# Shaping a minibinder against a bacterial oxidoreductase

A methionine, with its long and flexible sulfur-bearing side chain, sits in a loop of the target, a putative bacterial oxidoreductase. The site around it mixes hydrophobic residues with lysines and small polar groups. Here, both structures and binding effects are inferred by computation, not observed.

Target sequence: MTSEDKVAKAVELKKSGAYNCAQSVACAFCSETGVDHDTMAAMTSAYGLGMGTTYGTCGALIGAGAVVGLIERDRRGARMAIKEIMGKFEQRNGATICRVLKGIDTGKMLRACNDCVADAAEFTQQYLSRK

Starting binder, 82 residues: NRLLQAMLVLLDEPQPDYVQIARILAADGNPAAIRVVLRQMNQKQDDARENPGLFRSPEDRRRFLRQIRRGIEVLEEALRRQ

The starting design has no reliably predicted position on the target. Each mutant adds several substitutions to the parent sequence, meaning the best design so far, and is compared with it. Substitutions always refer to the binder.

## Helix 3 and the target's Met109 loop

The first mutant is A32I/R39Q, and computed binding goes up sharply. A defined complex appears, with binder Ile32 resting against target Thr106 and binder Gln39 against target Met109. Both positions lie in helix 3. Isoleucine offers more nonpolar surface than alanine, and losing arginine's positive charge may ease the approach to a lysine-bearing site, but neither substitution is tested alone. This mutant becomes the parent sequence.

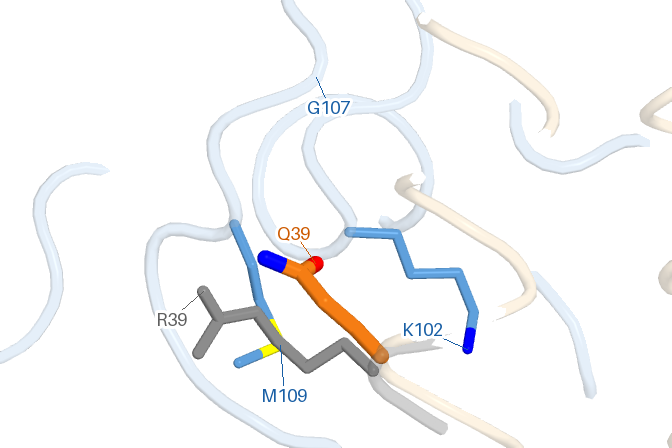
R39Q beside target Lys102, Gly107 and Met109, with the old side chain gray, the new one orange and target residues blue. The close-ups each come from a single predicted structure, whose polar contacts are dashed; the text counts only contacts that most of the models share.

## Helix 1, helix 3 and the binder's loops

With L8I/Q39E/N51Y/L54F, computed binding goes down steeply. In helix 1, Leu8 lies against target Leu49 and Ile104, whereas Ile8, branched closer to the backbone, only grazes Leu49. Glu39 still meets target Met109, and in a binder loop Tyr51 settles against target Lys15 while Phe54 keeps leucine's contacts with Lys15 and Ser16. Elsewhere, binder Asp47 gains a salt bridge to target Lys15, but binder Asn1 loses its hydrogen bond to target Asp105 and binder Gln43 its packing against target Asn114. New contacts need not outweigh lost ones, and the parent sequence stays.

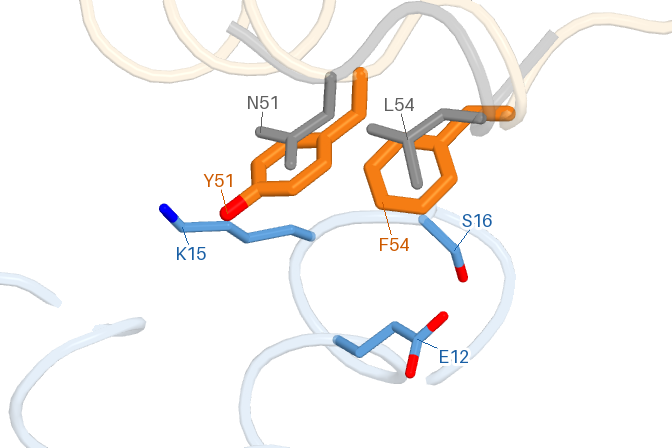
L54F and N51Y near target Glu12, Lys15 and Ser16.

N1D/Q5A/I32V/N51D sends computed binding far down, and the binder can no longer be placed with confidence. In the parent sequence, Asn1 hydrogen-bonds to target Asp105, while Gln5 bonds to the backbone of target Gly52 and leans on Thr53. Aspartate at position 1 may repel Asp105, and alanine cannot make glutamine's hydrogen bond. Valine also offers target Thr106 less surface, while the replaced Asn51 only brushes target Lys15. None of these substitutions is kept.

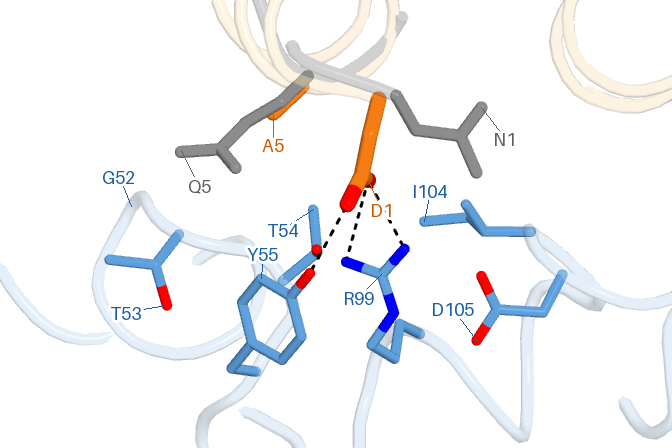
N1D and Q5A with target Gly52, Thr53, Ile104 and Asp105.

For L4P/V9I/P14W/D47N, computed binding goes down by a wide margin, again with no dependable model of the complex. The parent's Leu4 and Val9 cover target Ile104 and Leu49 respectively, Pro14 skims target Gly17, and Asp47 lies along target Lys15 while hydrogen-bonding to Asn114. Proline lacks a backbone NH and may distort helix 1, and Asn47 removes a negative charge beside a lysine. Either could contribute, and the mutant is set aside.

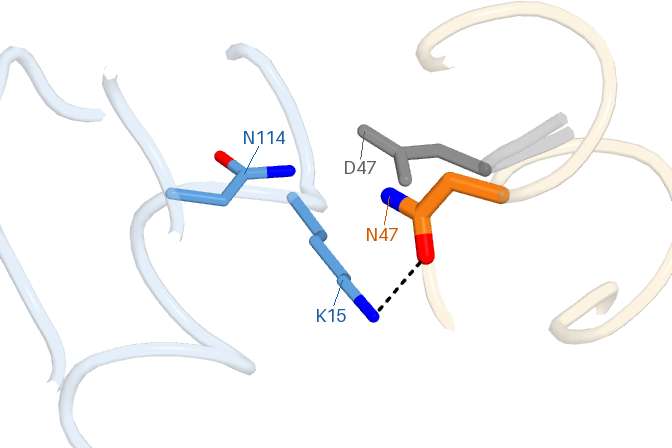
D47N next to target Lys15 and Asn114.

The mutant L4A/L8I/Q43M/E50D takes computed binding down a long way. Ala4 hardly reaches target Ile104, and Ile8 meets target Lys102 in place of Leu49 and Ile104. In helix 3, Met43 trades target Asn114 for Met109 and Ala112, and the shorter Asp50 gives up a faint contact with target Lys15. Binder Asn1 also loses its bond to target Asp105, and binder Gln5 its packing against target Thr53. A looser fit of helix 1 is a plausible cause. The parent sequence is retained.

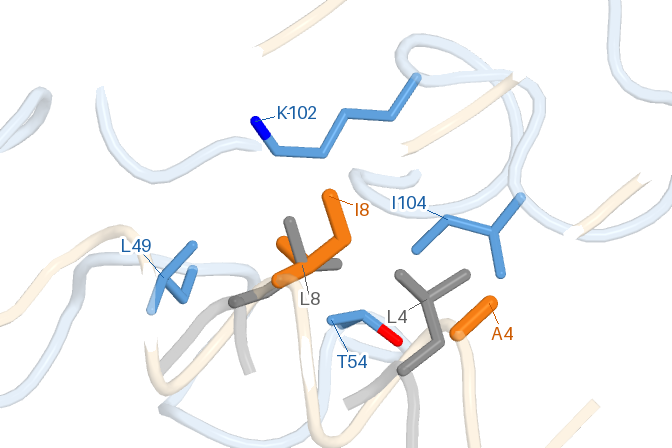
L8I and L4A among target Leu49, Thr54, Lys102 and Ile104.

## Around target Asn114 and Leu49

With Q39N/Q43E/Q45R/F64E, computed binding goes up. Where Gln43 simply rests against target Asn114, Glu43 also hydrogen-bonds to the backbone of Cys113 and Asn114. A carboxylate is a good acceptor for backbone NH groups, which may explain the gain. Asn39 stays against target Met109, and the neighbouring binder Gln40 gains a hydrogen bond to target Lys102. Positions 45 in helix 3 and 64 in helix 4 have no lasting target contact before or after. All four substitutions are carried forward.

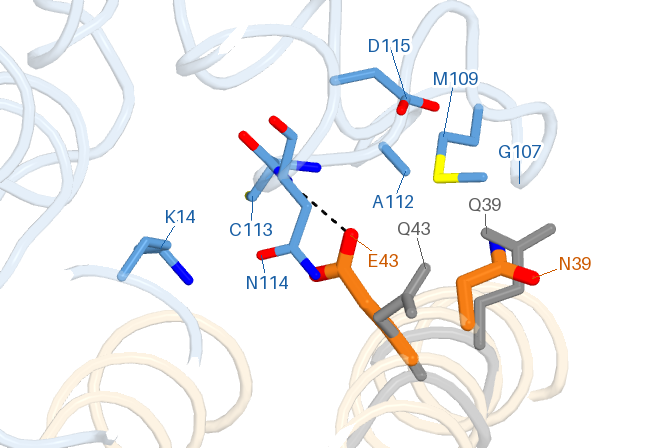
Q43E and Q39N facing target Met109, Ala112, Cys113 and Asn114.

Computed binding goes up for Q5L/V9E/Q15G/I68V, though the contacts do not show why. Leu5 only grazes target Gly52, Thr53 and Thr54, where glutamine sits against Thr53. Glu9 keeps valine's contact with target Leu49, presumably through its methylene groups, and positions 15 and 68 stay off the interface. Binder Ile32 gains contact with target Asp105, while binder Leu8 eases away from target Ile104. This mutant is the new parent sequence.

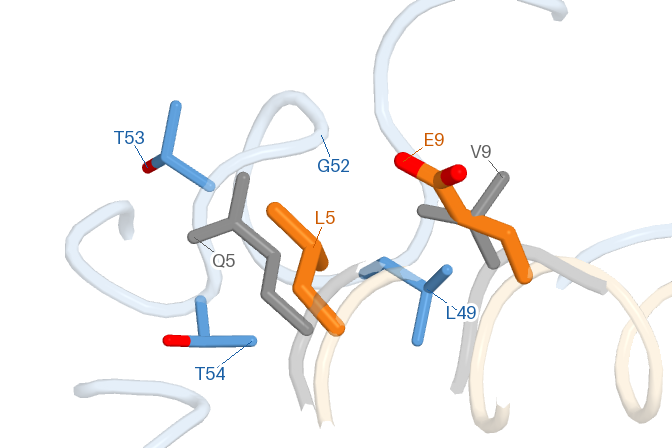
Q5L and V9E alongside target Leu49, Gly52, Thr53 and Thr54.

## Helices 2 and 4

A27R/V74I leaves computed binding about level. Position 27 in helix 2 and position 74 in helix 4 make no persistent contact with the target in either form, which probably explains why even a large, charged arginine is tolerated. Neither substitution is adopted.

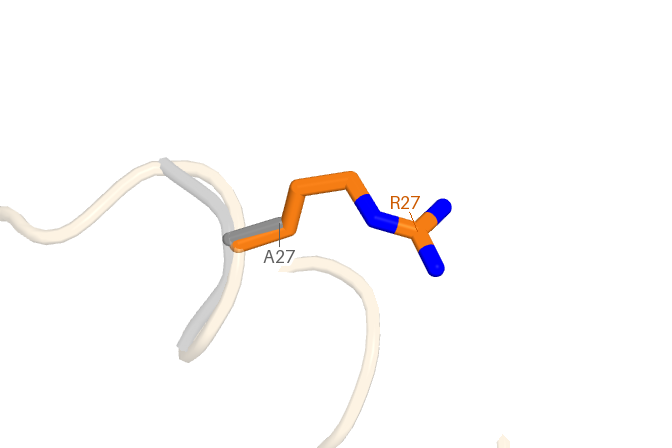
A27R, with no target residue close enough to be drawn.

## The face toward target Lys102 and Asn114

Under L4Q/E9D/I32V/E43L, computed binding goes down heavily, and no trustworthy placement remains. The parent's Glu43 hydrogen-bonds to both the backbone and side chain of target Asn114, which a leucine side chain cannot do. Gln4 puts a polar amide where leucine covers target Ile104, and Asp9 and Val32 shorten the side chains that reach target Leu49 and the Asp105–Thr106 pair. Their separate effects are unknown, and all are discarded.

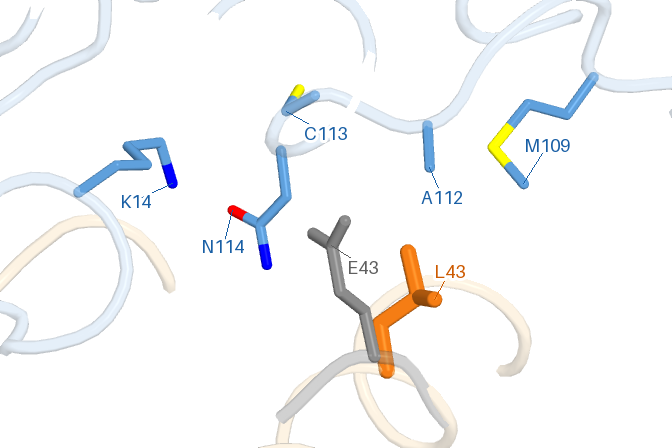
E43L near target Lys14, Met109, Cys113 and Asn114.

Q40E/V74I brings computed binding down. Glu40 replaces glutamine's hydrogen bond to target Lys102 with packing and a salt bridge, while Ile74 stays off the interface. However, the binder shifts. Its Leu3 takes over target Ile104, Leu4 moves to target Thr53, and Met7 replaces Glu9 and Asp12 against target Leu49. This rearrangement of helix 1 may cost more than the salt bridge returns, and the parent sequence stands.

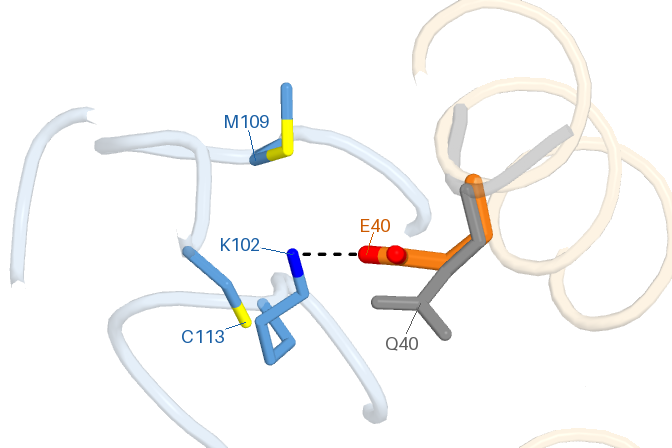
Q40E with target Lys102, Met109 and Cys113.

In L8Y/E9A/E43K/N51D, computed binding goes down greatly, and the model finds no convincing arrangement. Lys43 reverses the charge and cannot accept hydrogen bonds from target Asn114 as glutamate does. Ala9 has less reach toward target Leu49, and Tyr8 adds a bulky ring where leucine lightly touches target Leu49 and Ile104. Asp51 alters a marginal contact with target Lys15. Position 43 is a reasonable suspect, though not an isolated one, and the mutant is dropped.

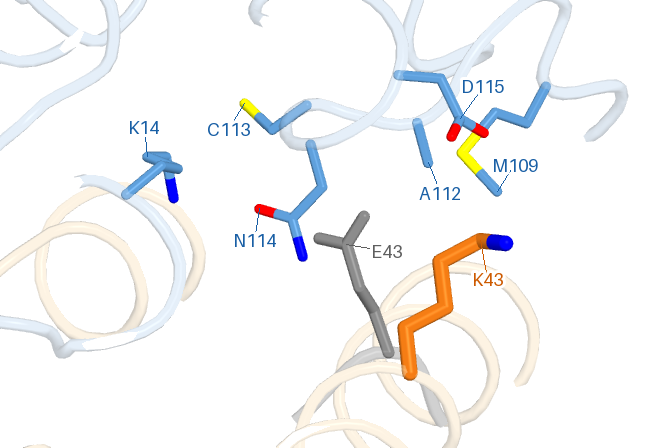
E43K beside target Lys14, Cys113, Asn114 and Asp115.

## The target's Lys102–Met109 stretch and the binder's loops

E13D/I32A/Q40E/L54V moves computed binding down. Ala32 loses isoleucine's contacts with target Asp105 and Thr106, Val54 keeps target Ser16 but releases Lys15, and Asp13 no longer skims target Gly17. Glu40 forms a salt bridge with target Lys102, and binder Leu5 settles onto target Thr53, but these gains apparently do not make up for the trimmed side chains. The parent sequence is unchanged.

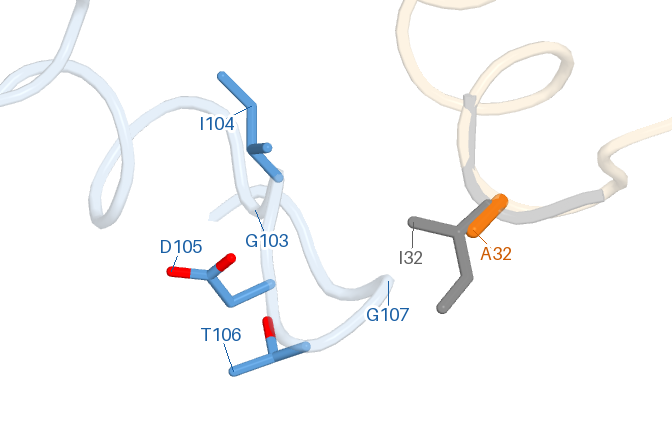
I32A by the target loop from Gly103 to Gly107.

With N39A/Q40N, computed binding goes down sharply. Both helix 3 side chains become shorter: Ala39 scarcely reaches target Met109, and Asn40 only brushes target Lys102 and Met109, without glutamine's hydrogen bond. The binder shifts, and helix 1 swaps partners just as in Q40E/V74I. Asparagine has the same amide as glutamine on a chain one carbon shorter, so reach appears to matter here. The pair is not kept.

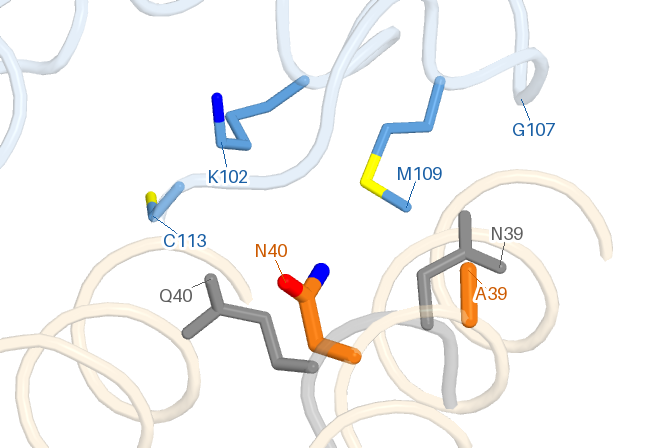
N39A and Q40N near target Lys102, Gly107, Met109 and Cys113.

Computed binding is essentially unchanged by N30D/V74I. Neither loop position 30 nor position 74 in helix 4 engages the target steadily, so the added charge and bulk seem to have little to act on. The parent sequence remains in place.

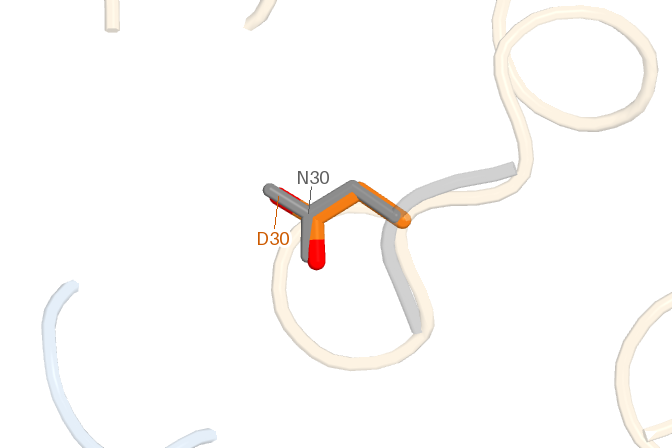
N30D, with no target residue near enough to appear.

For P14G/Q40E, computed binding holds roughly steady. Gly14 grazes target Gly17 as proline does, and Glu40 again exchanges the hydrogen bond to target Lys102 for a salt bridge. Glutamate can therefore be tolerated here, yet no mutant carrying it improves on the parent sequence. One possible reason is that a surface charge pair gains little once both partners shed water. Neither substitution is carried forward.

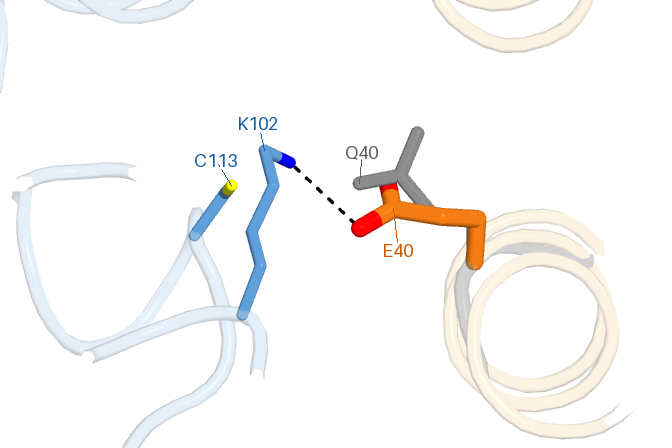
Q40E next to target Lys102 and Cys113.

P14R/I32A/D47N/V74I drives computed binding far down. Ala32 leaves target Asp105 and Thr106 and only just reaches Ile104, and binder Gln40 loses its hydrogen bond to target Lys102. Asn47 preserves aspartate's contacts with target Lys15 and Asn114, but lacks the charge that could attract the lysine. Arg14 merely brushes target Ser16, Gly17 and Ala18, and Ile74 remains out of contact. A poorer fit along helix 3 is the likely cause, and the parent sequence is kept.

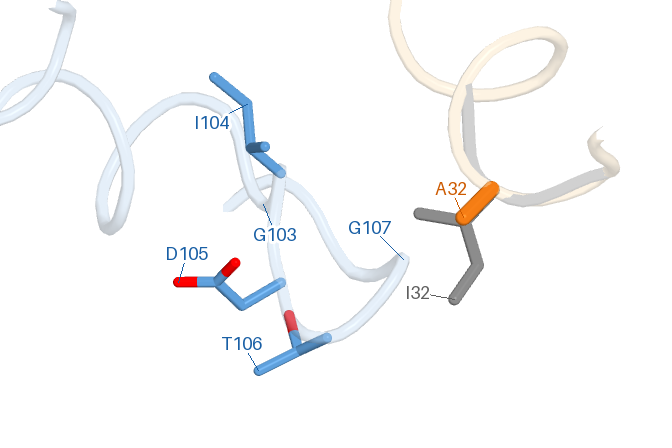
I32A with target Ile104, Asp105 and Thr106.

## What this target wants from a binder

The best design overall is the parent sequence produced by Q5L/V9E/Q15G/I68V. Relative to the start it carries Q5L/V9E/Q15G/A32I/R39N/Q43E/Q45R/F64E/I68V. Its computed binding is far higher, and its interface is predicted with confidence.

Final sequence: NRLLLAMLELLDEPGPDYVQIARILAADGNPIAIRVVLNQMNEKRDDARENPGLFRSPEDRRRELRQVRRGIEVLEEALRRQ

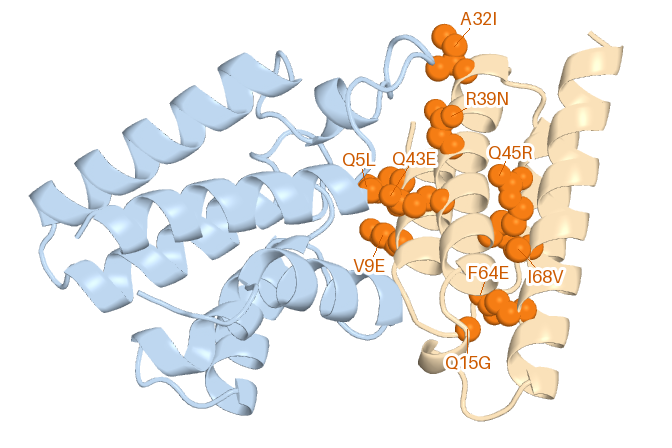
The whole final complex, with the target pale blue, the binder pale orange and side chains that differ from the start as orange spheres.

The predictions favor an interface built mainly on helix 3, although substitutions made in groups leave each position's share uncertain. At binder position 32 they favor a sizeable hydrophobic side chain, isoleucine, against target Asp105 and Thr106. A neutral amide at 39 suits target Met109, and glutamine at 40 has the length to reach target Lys102. Glutamate at 43 supplies hydrogen-bond acceptors for target Asn114, while aspartate at 47 bonds to the same residue and lies against target Lys15.

On helix 1, the models favor Leu4 over target Ile104, with Glu9 and Asp12 against target Leu49. Leu8 is worth keeping despite its light contact, since every mutant replacing it has much lower computed binding. The binder's loop residue Leu54 completes the interface at target Lys15 and Ser16.

The predictions argue against shrinking positions 4, 32 or 40, placing proline in helix 1, putting a hydrophobic or positive side chain at 43, and neutralizing Asp47. They favor preserving the fit of helices 1 and 3 together over adding a salt bridge, which does not necessarily raise computed binding.